Biochemist: A phenylalanine sits in a loop beside a helix at this site on the target, a VRR-NUC domain-containing protein from Oscillospiraceae. The binder is a nanobody, numbered sequentially rather than by an antibody scheme.

The target sequence is: MGKYTPKRREDEEQAAVIAWADLQAAAWPALRNLYHVPNEGKRGRAAAGMAKAAGLRSGVPDLVLDFPAGAYHGLRIEMKVHPNRPTAAQRDWLHRLQDAGYLAAVCYSADAARTLITRYIHLKADERIQFAPECTRTGLPVLE

The starting nanobody is: EVQLVESGGGLVQAGGSLRLSCVASGITVSGNELAWYRQPPGNERDWVATIILAILTYADSVKGRFTVSRDNAKNTLYLQMNSLEPEDTATYYCWDKDNKIWGQGTLVTVSS

How do they meet?

Structural biologist: All structures and binding effects here are computed, and none is measured. The nanobody mainly uses CDR2. Its Ile52, Leu53 and Thr57 lie along the target helix that runs through Asp111, Thr115 and Arg119, while Ile55 reaches between that helix and the loop carrying the phenylalanine, Phe131. Binder Ala54 and Leu56 form backbone hydrogen bonds with that loop, and Tyr58 touches it. Framework Arg70 makes a salt bridge with target Glu134. Each design is compared with its parent, the best design so far.

Biochemist: What does Ala54Met do?

Structural biologist: It is predicted to bind far worse. The binder's alanine touches target Cys135 and hydrogen bonds through its backbone to target Ala132. With methionine, no reliable complex emerges. I infer that a long side chain has little room where the backbones come so close.

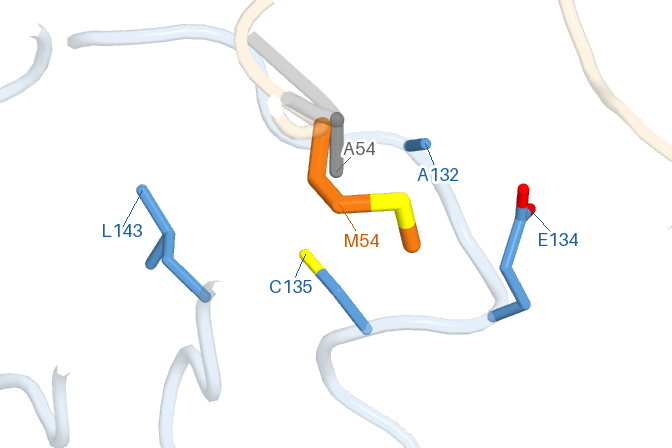
Ala54Met near target Ala132, Glu134, Cys135 and Leu143, with the old side chain gray, the new one orange and target residues blue. Throughout, dashed lines are the polar contacts of just the one model drawn; only those that persist from model to model count as bonds in the text.

Biochemist: How about Ile55Val?

Structural biologist: That substitution is predicted to be very harmful. Isoleucine nestles among target Thr115, Leu116, Arg119, Ile129, Phe131 and Leu143, a largely hydrophobic pocket. Valine is only one carbon shorter, yet the binding mode becomes uncertain, perhaps because it leaves the pocket underfilled.

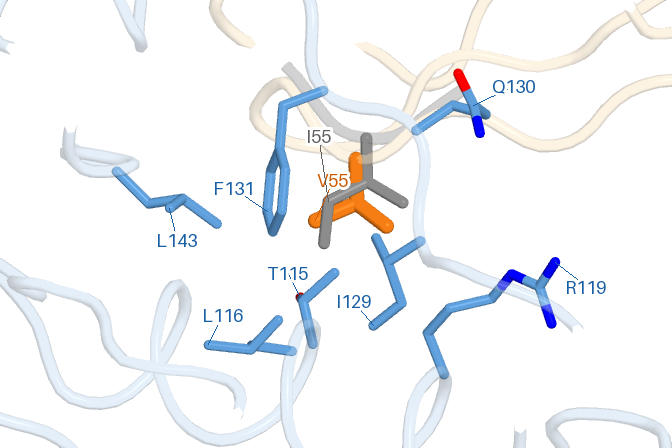
Ile55Val with target Thr115, Leu116, Ile129, Phe131 and Leu143.

Biochemist: And Ile55Arg?

Structural biologist: It is predicted to bind much worse, with no trustworthy placement on the target. Arginine would bring a positive charge among the nonpolar side chains that surround isoleucine, and close to the target's own Arg119. Both are plausible penalties.

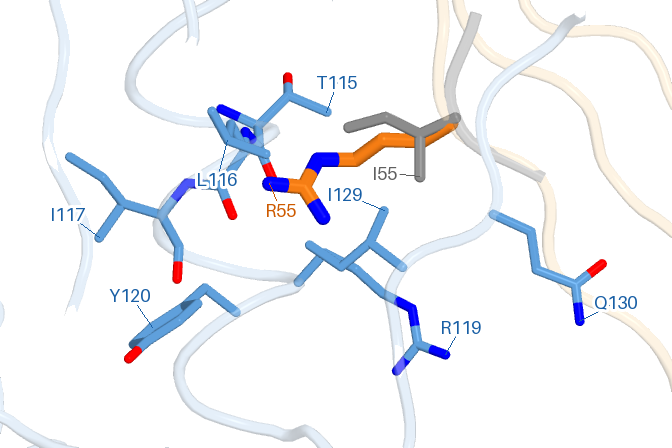
Ile55Arg laid onto the parent's pose, with target Thr115, Leu116, Arg119, Tyr120 and Ile129.

Biochemist: What happens with Thr57Tyr?

Structural biologist: It is predicted to be harmless, though no improvement. Threonine rests against target Arg119, and so does tyrosine. The larger ring finds no new partner, so the parent keeps threonine.

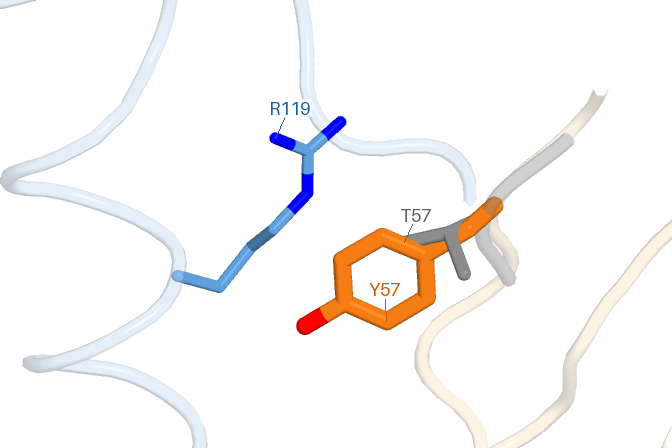
Thr57Tyr beside target Arg119.

Biochemist: What about Ala54Leu?

Structural biologist: Far worse binding is predicted. Alanine's close fit against target Ala132 and Cys135 gives way to a complex that cannot be modelled with confidence. Leucine and methionine differ in shape, so their shared bulk is the likely problem.

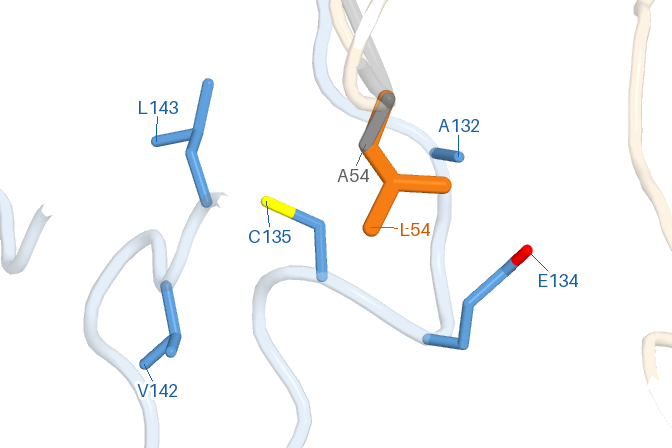
Ala54Leu with target Ala132, Glu134, Cys135, Val142 and Leu143.

Biochemist: How does Thr57Asp fare?

Structural biologist: It is predicted to bind about as well as the parent. Aspartate keeps the contact with target Arg119 and adds a salt bridge to it, but also sits near the negative charge of target Glu127. Attraction and repulsion may cancel, and the substitution is not kept.

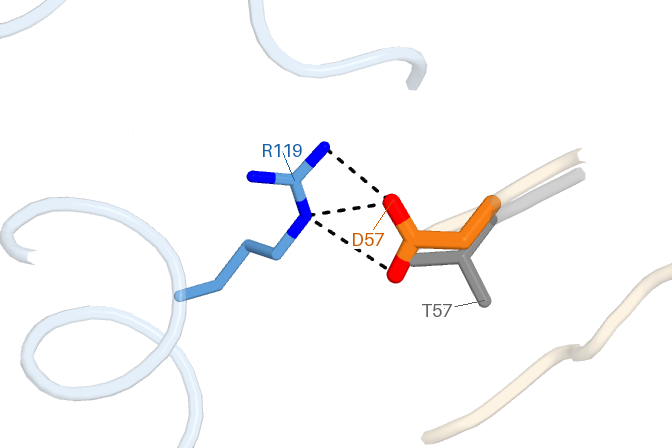
Thr57Asp beside target Arg119.

Biochemist: What is the effect of Leu56Lys?

Structural biologist: It is predicted to be strongly harmful. Leucine lies across target Gln130, Phe131 and Ala132, with its backbone hydrogen bonded to Gln130. The lysine design has no dependable pose. A flexible, charged side chain may be a poor cover for this uncharged stretch.

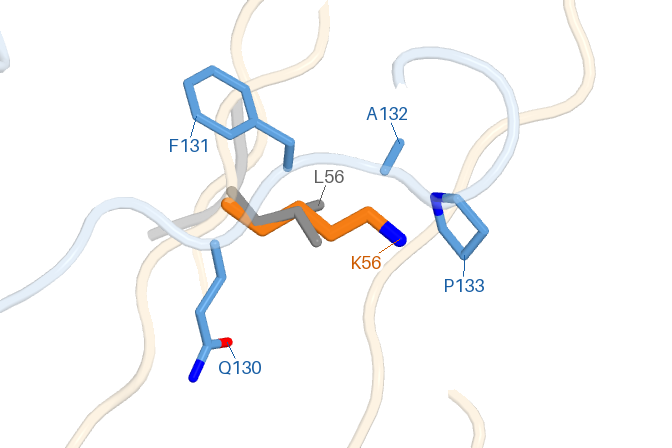
Leu56Lys with target Gln130, Phe131, Ala132 and Pro133.

Biochemist: And Ile55Pro?

Structural biologist: This design is predicted to bind far worse, and its position on the target is unresolved. Proline probably cannot reach into the pocket as isoleucine does. Its ring also restricts the backbone, right between the binder residues that hydrogen bond to the target loop.

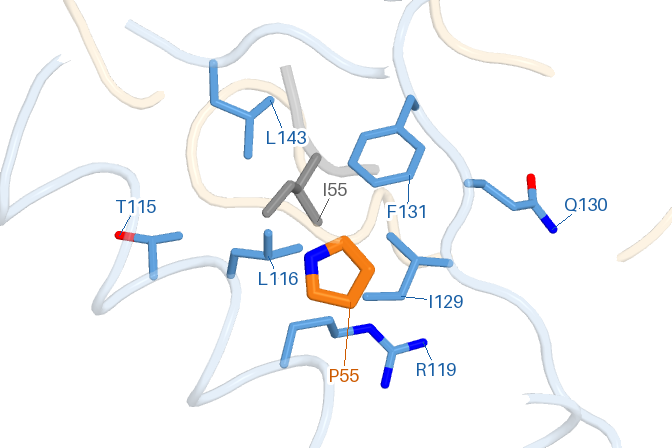
Ile55Pro laid onto the parent's pose, with target Thr115, Leu116, Ile129, Phe131 and Leu143.

Biochemist: What does Ile55Met give?

Structural biologist: Predicted binding is essentially unchanged. Methionine meets target Thr115, Leu116, Arg119, Ile129 and Phe131 as isoleucine does, although it misses Leu143. A flexible hydrophobic side chain of similar volume seems able to fill the pocket. With nothing gained, isoleucine stays.

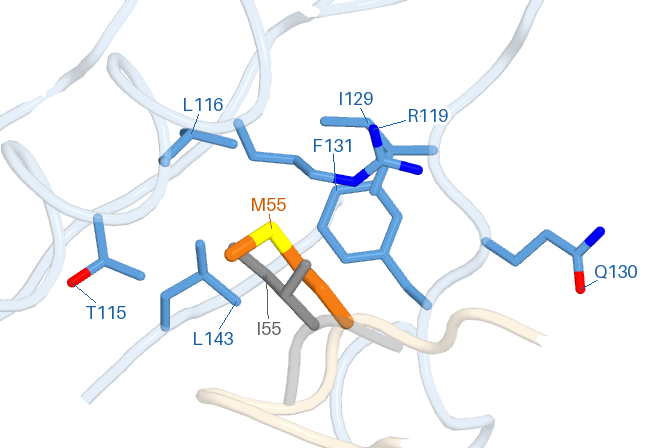
Ile55Met with target Thr115, Leu116, Arg119, Ile129, Phe131 and Leu143.

Biochemist: How about Leu53Tyr?

Structural biologist: It is predicted to bind far better. Leucine touches only target Asp111 and Thr115. Tyrosine keeps those contacts, hydrogen bonds to Asp111 and extends to target Ala112, Leu143 and Glu144. Its broad ring and polar tip appear to suit this mixed nonpolar and acidic surface. This design becomes the parent.

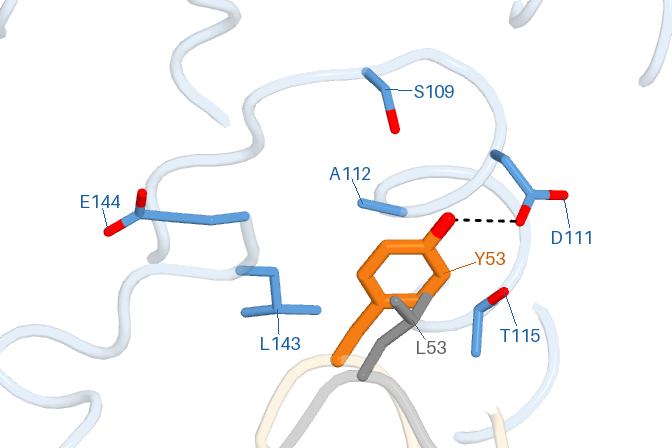
Leu53Tyr with target Asp111, Ala112, Thr115, Leu143 and Glu144.

Biochemist: On that parent, what does Ile55Thr do?

Structural biologist: The prediction is that it binds much worse. Isoleucine here contacts target Thr115, Leu116, Ile129, Phe131 and Leu143, whereas threonine yields no convincing complex. It shares isoleucine's branching near the backbone but is shorter and polar, so it probably underfills the pocket and buries a hydroxyl.

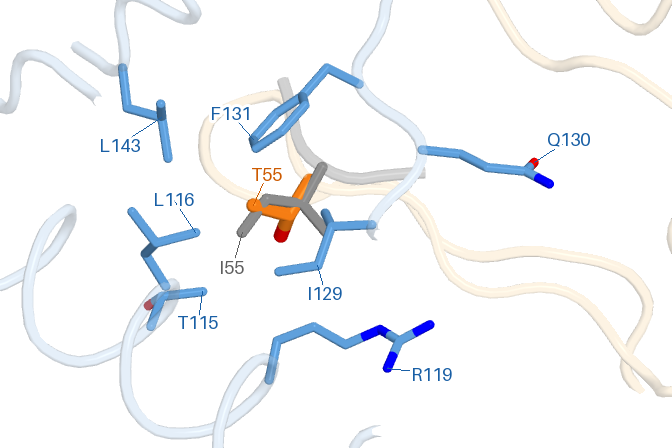
Ile55Thr with target Thr115, Leu116, Ile129, Phe131 and Leu143.

Biochemist: And Leu56Lys, now alongside Tyr53?

Structural biologist: Again it is predicted to be very harmful. Leucine still lies over target Gln130, Phe131 and Ala132 in the parent, and lysine again leaves the docking uncertain. The extra contacts of binder Tyr53 apparently cannot compensate.

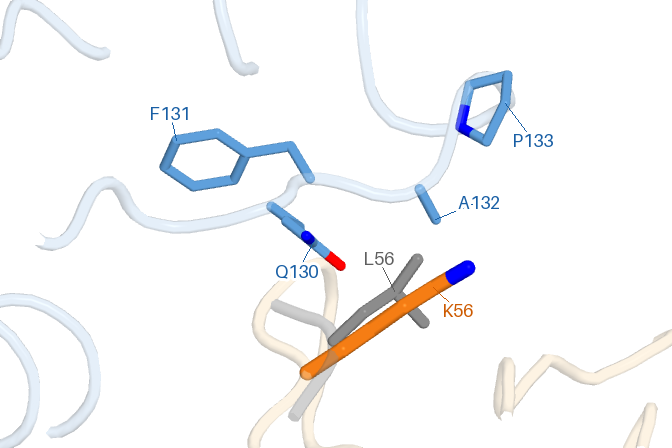
Leu56Lys in the Tyr53 design, with target Gln130, Phe131, Ala132 and Pro133.

Biochemist: What comes of Ala54Gly?

Structural biologist: It is predicted to be helpful. Glycine gives up the contact with target Cys135 but retains the backbone hydrogen bond to Ala132, and binder Arg70 now also presses against target Glu134. Together with the methionine and leucine results, this suggests a tight spot where having no side chain eases the fit. Gly54 joins Tyr53 in the parent.

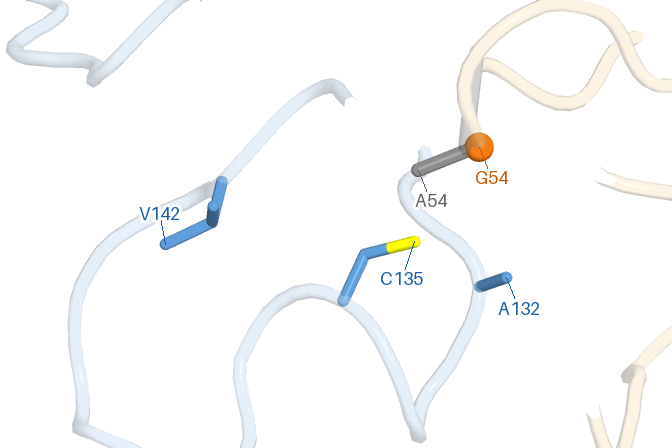
Ala54Gly with target Ala132, Cys135 and Val142.

Biochemist: What if the substitution is Tyr53Leu, restoring the starting residue?

Structural biologist: That is predicted to bind far worse. Leucine touches target Asp111 and Ala112 but loses the hydrogen bond and the contacts with Thr115, Leu143 and Glu144. Elsewhere, binder Ile55 gains target Arg119, binder Tyr58 gains target Gln130, and binder Lys63 forms a salt bridge with target Glu127. These do not make up the difference, so tyrosine matters with Gly54 present too.

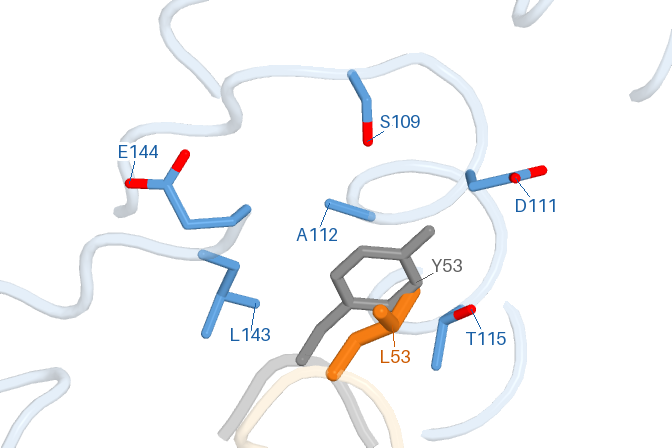
Tyr53Leu with target Asp111, Ala112, Thr115, Leu143 and Glu144.

Biochemist: And Tyr53Arg?

Structural biologist: It is predicted to be harmless, roughly matching the parent. Arginine still covers target Asp111, Ala112 and Thr115. It loses the packing against Leu143 and Glu144, but forms a salt bridge with Asp111 and a hydrogen bond to the Glu144 backbone. Binder Ile55 and Thr67 also pick up target Arg119 and Pro133, respectively. Long reach and a hydrogen-bonding tip may be what arginine and tyrosine offer over leucine. Tyrosine stays.

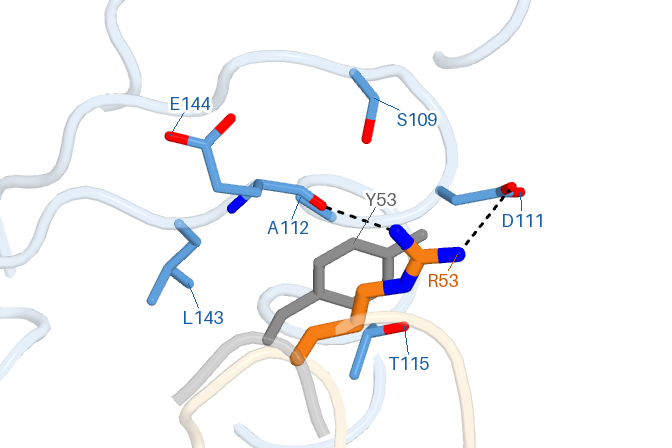
Tyr53Arg with target Asp111, Ala112, Thr115, Leu143 and Glu144.

Biochemist: How does Ile55Trp do?

Structural biologist: Much worse binding is predicted, without a credible bound arrangement. Tryptophan is hydrophobic, but its rigid double ring is probably too large for the space isoleucine occupies between target Leu116, Ile129 and Phe131.

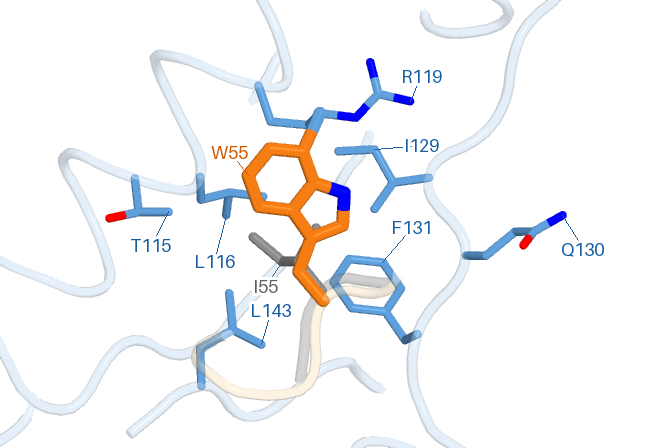
Ile55Trp with target Thr115, Leu116, Ile129, Phe131 and Leu143.

Biochemist: What about Ile55Gln?

Structural biologist: It is predicted to be strongly harmful. Glutamine does sit in the pocket, against target Thr115, Leu116, Ile129 and Phe131, but misses Leu143. Binder Tyr53 also loses Leu143, and binder Thr57 and Arg70 lose their packing against target Arg119 and Glu134, while binder Thr67 gains target Pro133. Methionine is similar in length and misses Leu143 without a predicted penalty, so I suspect the cost lies in burying a polar amide.

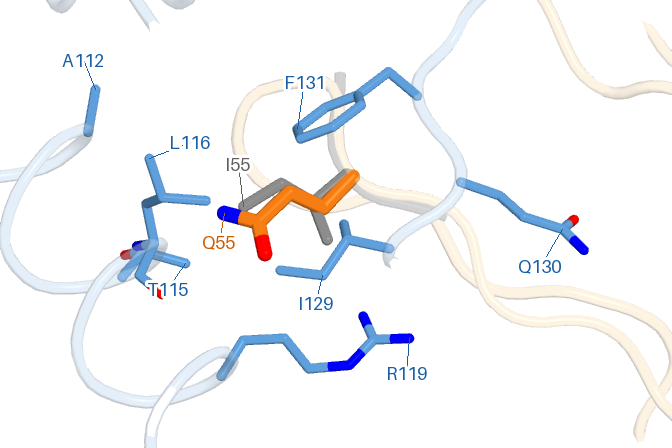
Ile55Gln with target Thr115, Leu116, Ile129 and Phe131.

Biochemist: And Leu56Val?

Structural biologist: It is predicted to bind better. Valine keeps the backbone hydrogen bond to target Gln130 and the contact with Ala132, but no longer lies against Gln130 or Phe131. Binder Thr67 gains target Pro133, and binder Arg70 loses its packing against target Glu134. The contacts do not clearly explain the gain. Valine favors an extended backbone, which might help the pairing with the target loop. This substitution is kept.

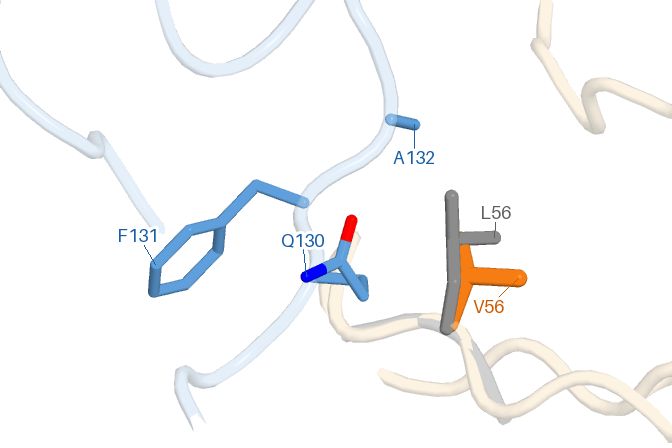
Leu56Val with target Gln130, Phe131 and Ala132.

Biochemist: Which design is best overall?

Structural biologist: The one combining Leu53Tyr, Ala54Gly and Leu56Val. It is predicted to bind far better than the starting nanobody, with a confidently modelled interface. In that complex, binder Tyr53 keeps its broad contact surface, though its hydrogen bond to target Asp111 no longer appears. Binder Arg70 holds target Glu134 through a salt bridge and a backbone hydrogen bond.

The final sequence is: EVQLVESGGGLVQAGGSLRLSCVASGITVSGNELAWYRQPPGNERDWVATIIYGIVTYADSVKGRFTVSRDNAKNTLYLQMNSLEPEDTATYYCWDKDNKIWGQGTLVTVSS

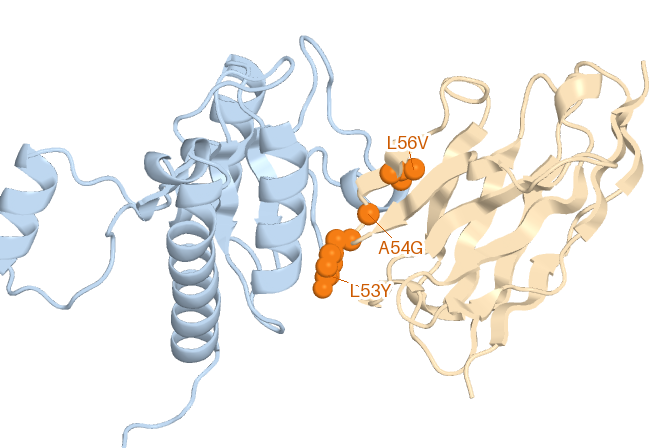
The whole final complex, with the target pale blue, the binder pale orange and the side chains that differ from the start as orange spheres.

Biochemist: So what does this target want from a binder?

Structural biologist: The predictions favor an interface carried by binder positions 53 to 56. Position 53 needs a long side chain with a polar tip, tyrosine or arginine, spanning from target Asp111 toward Glu144. Position 55 needs a medium-sized hydrophobic residue, isoleucine or methionine, in the pocket lined by target Leu116, Ile129 and Phe131. On either side, glycine at 54 and compact, nonpolar valine at 56 do best, with their backbones hydrogen bonded to target Ala132 and Gln130. Position 57 is tolerant, and even a salt bridge to target Arg119 brings no net predicted gain.

The predictions argue against leucine at 53, bulk at 54 and lysine at 56. At 55, they disfavor proline and side chains that are shorter, much larger, polar or charged.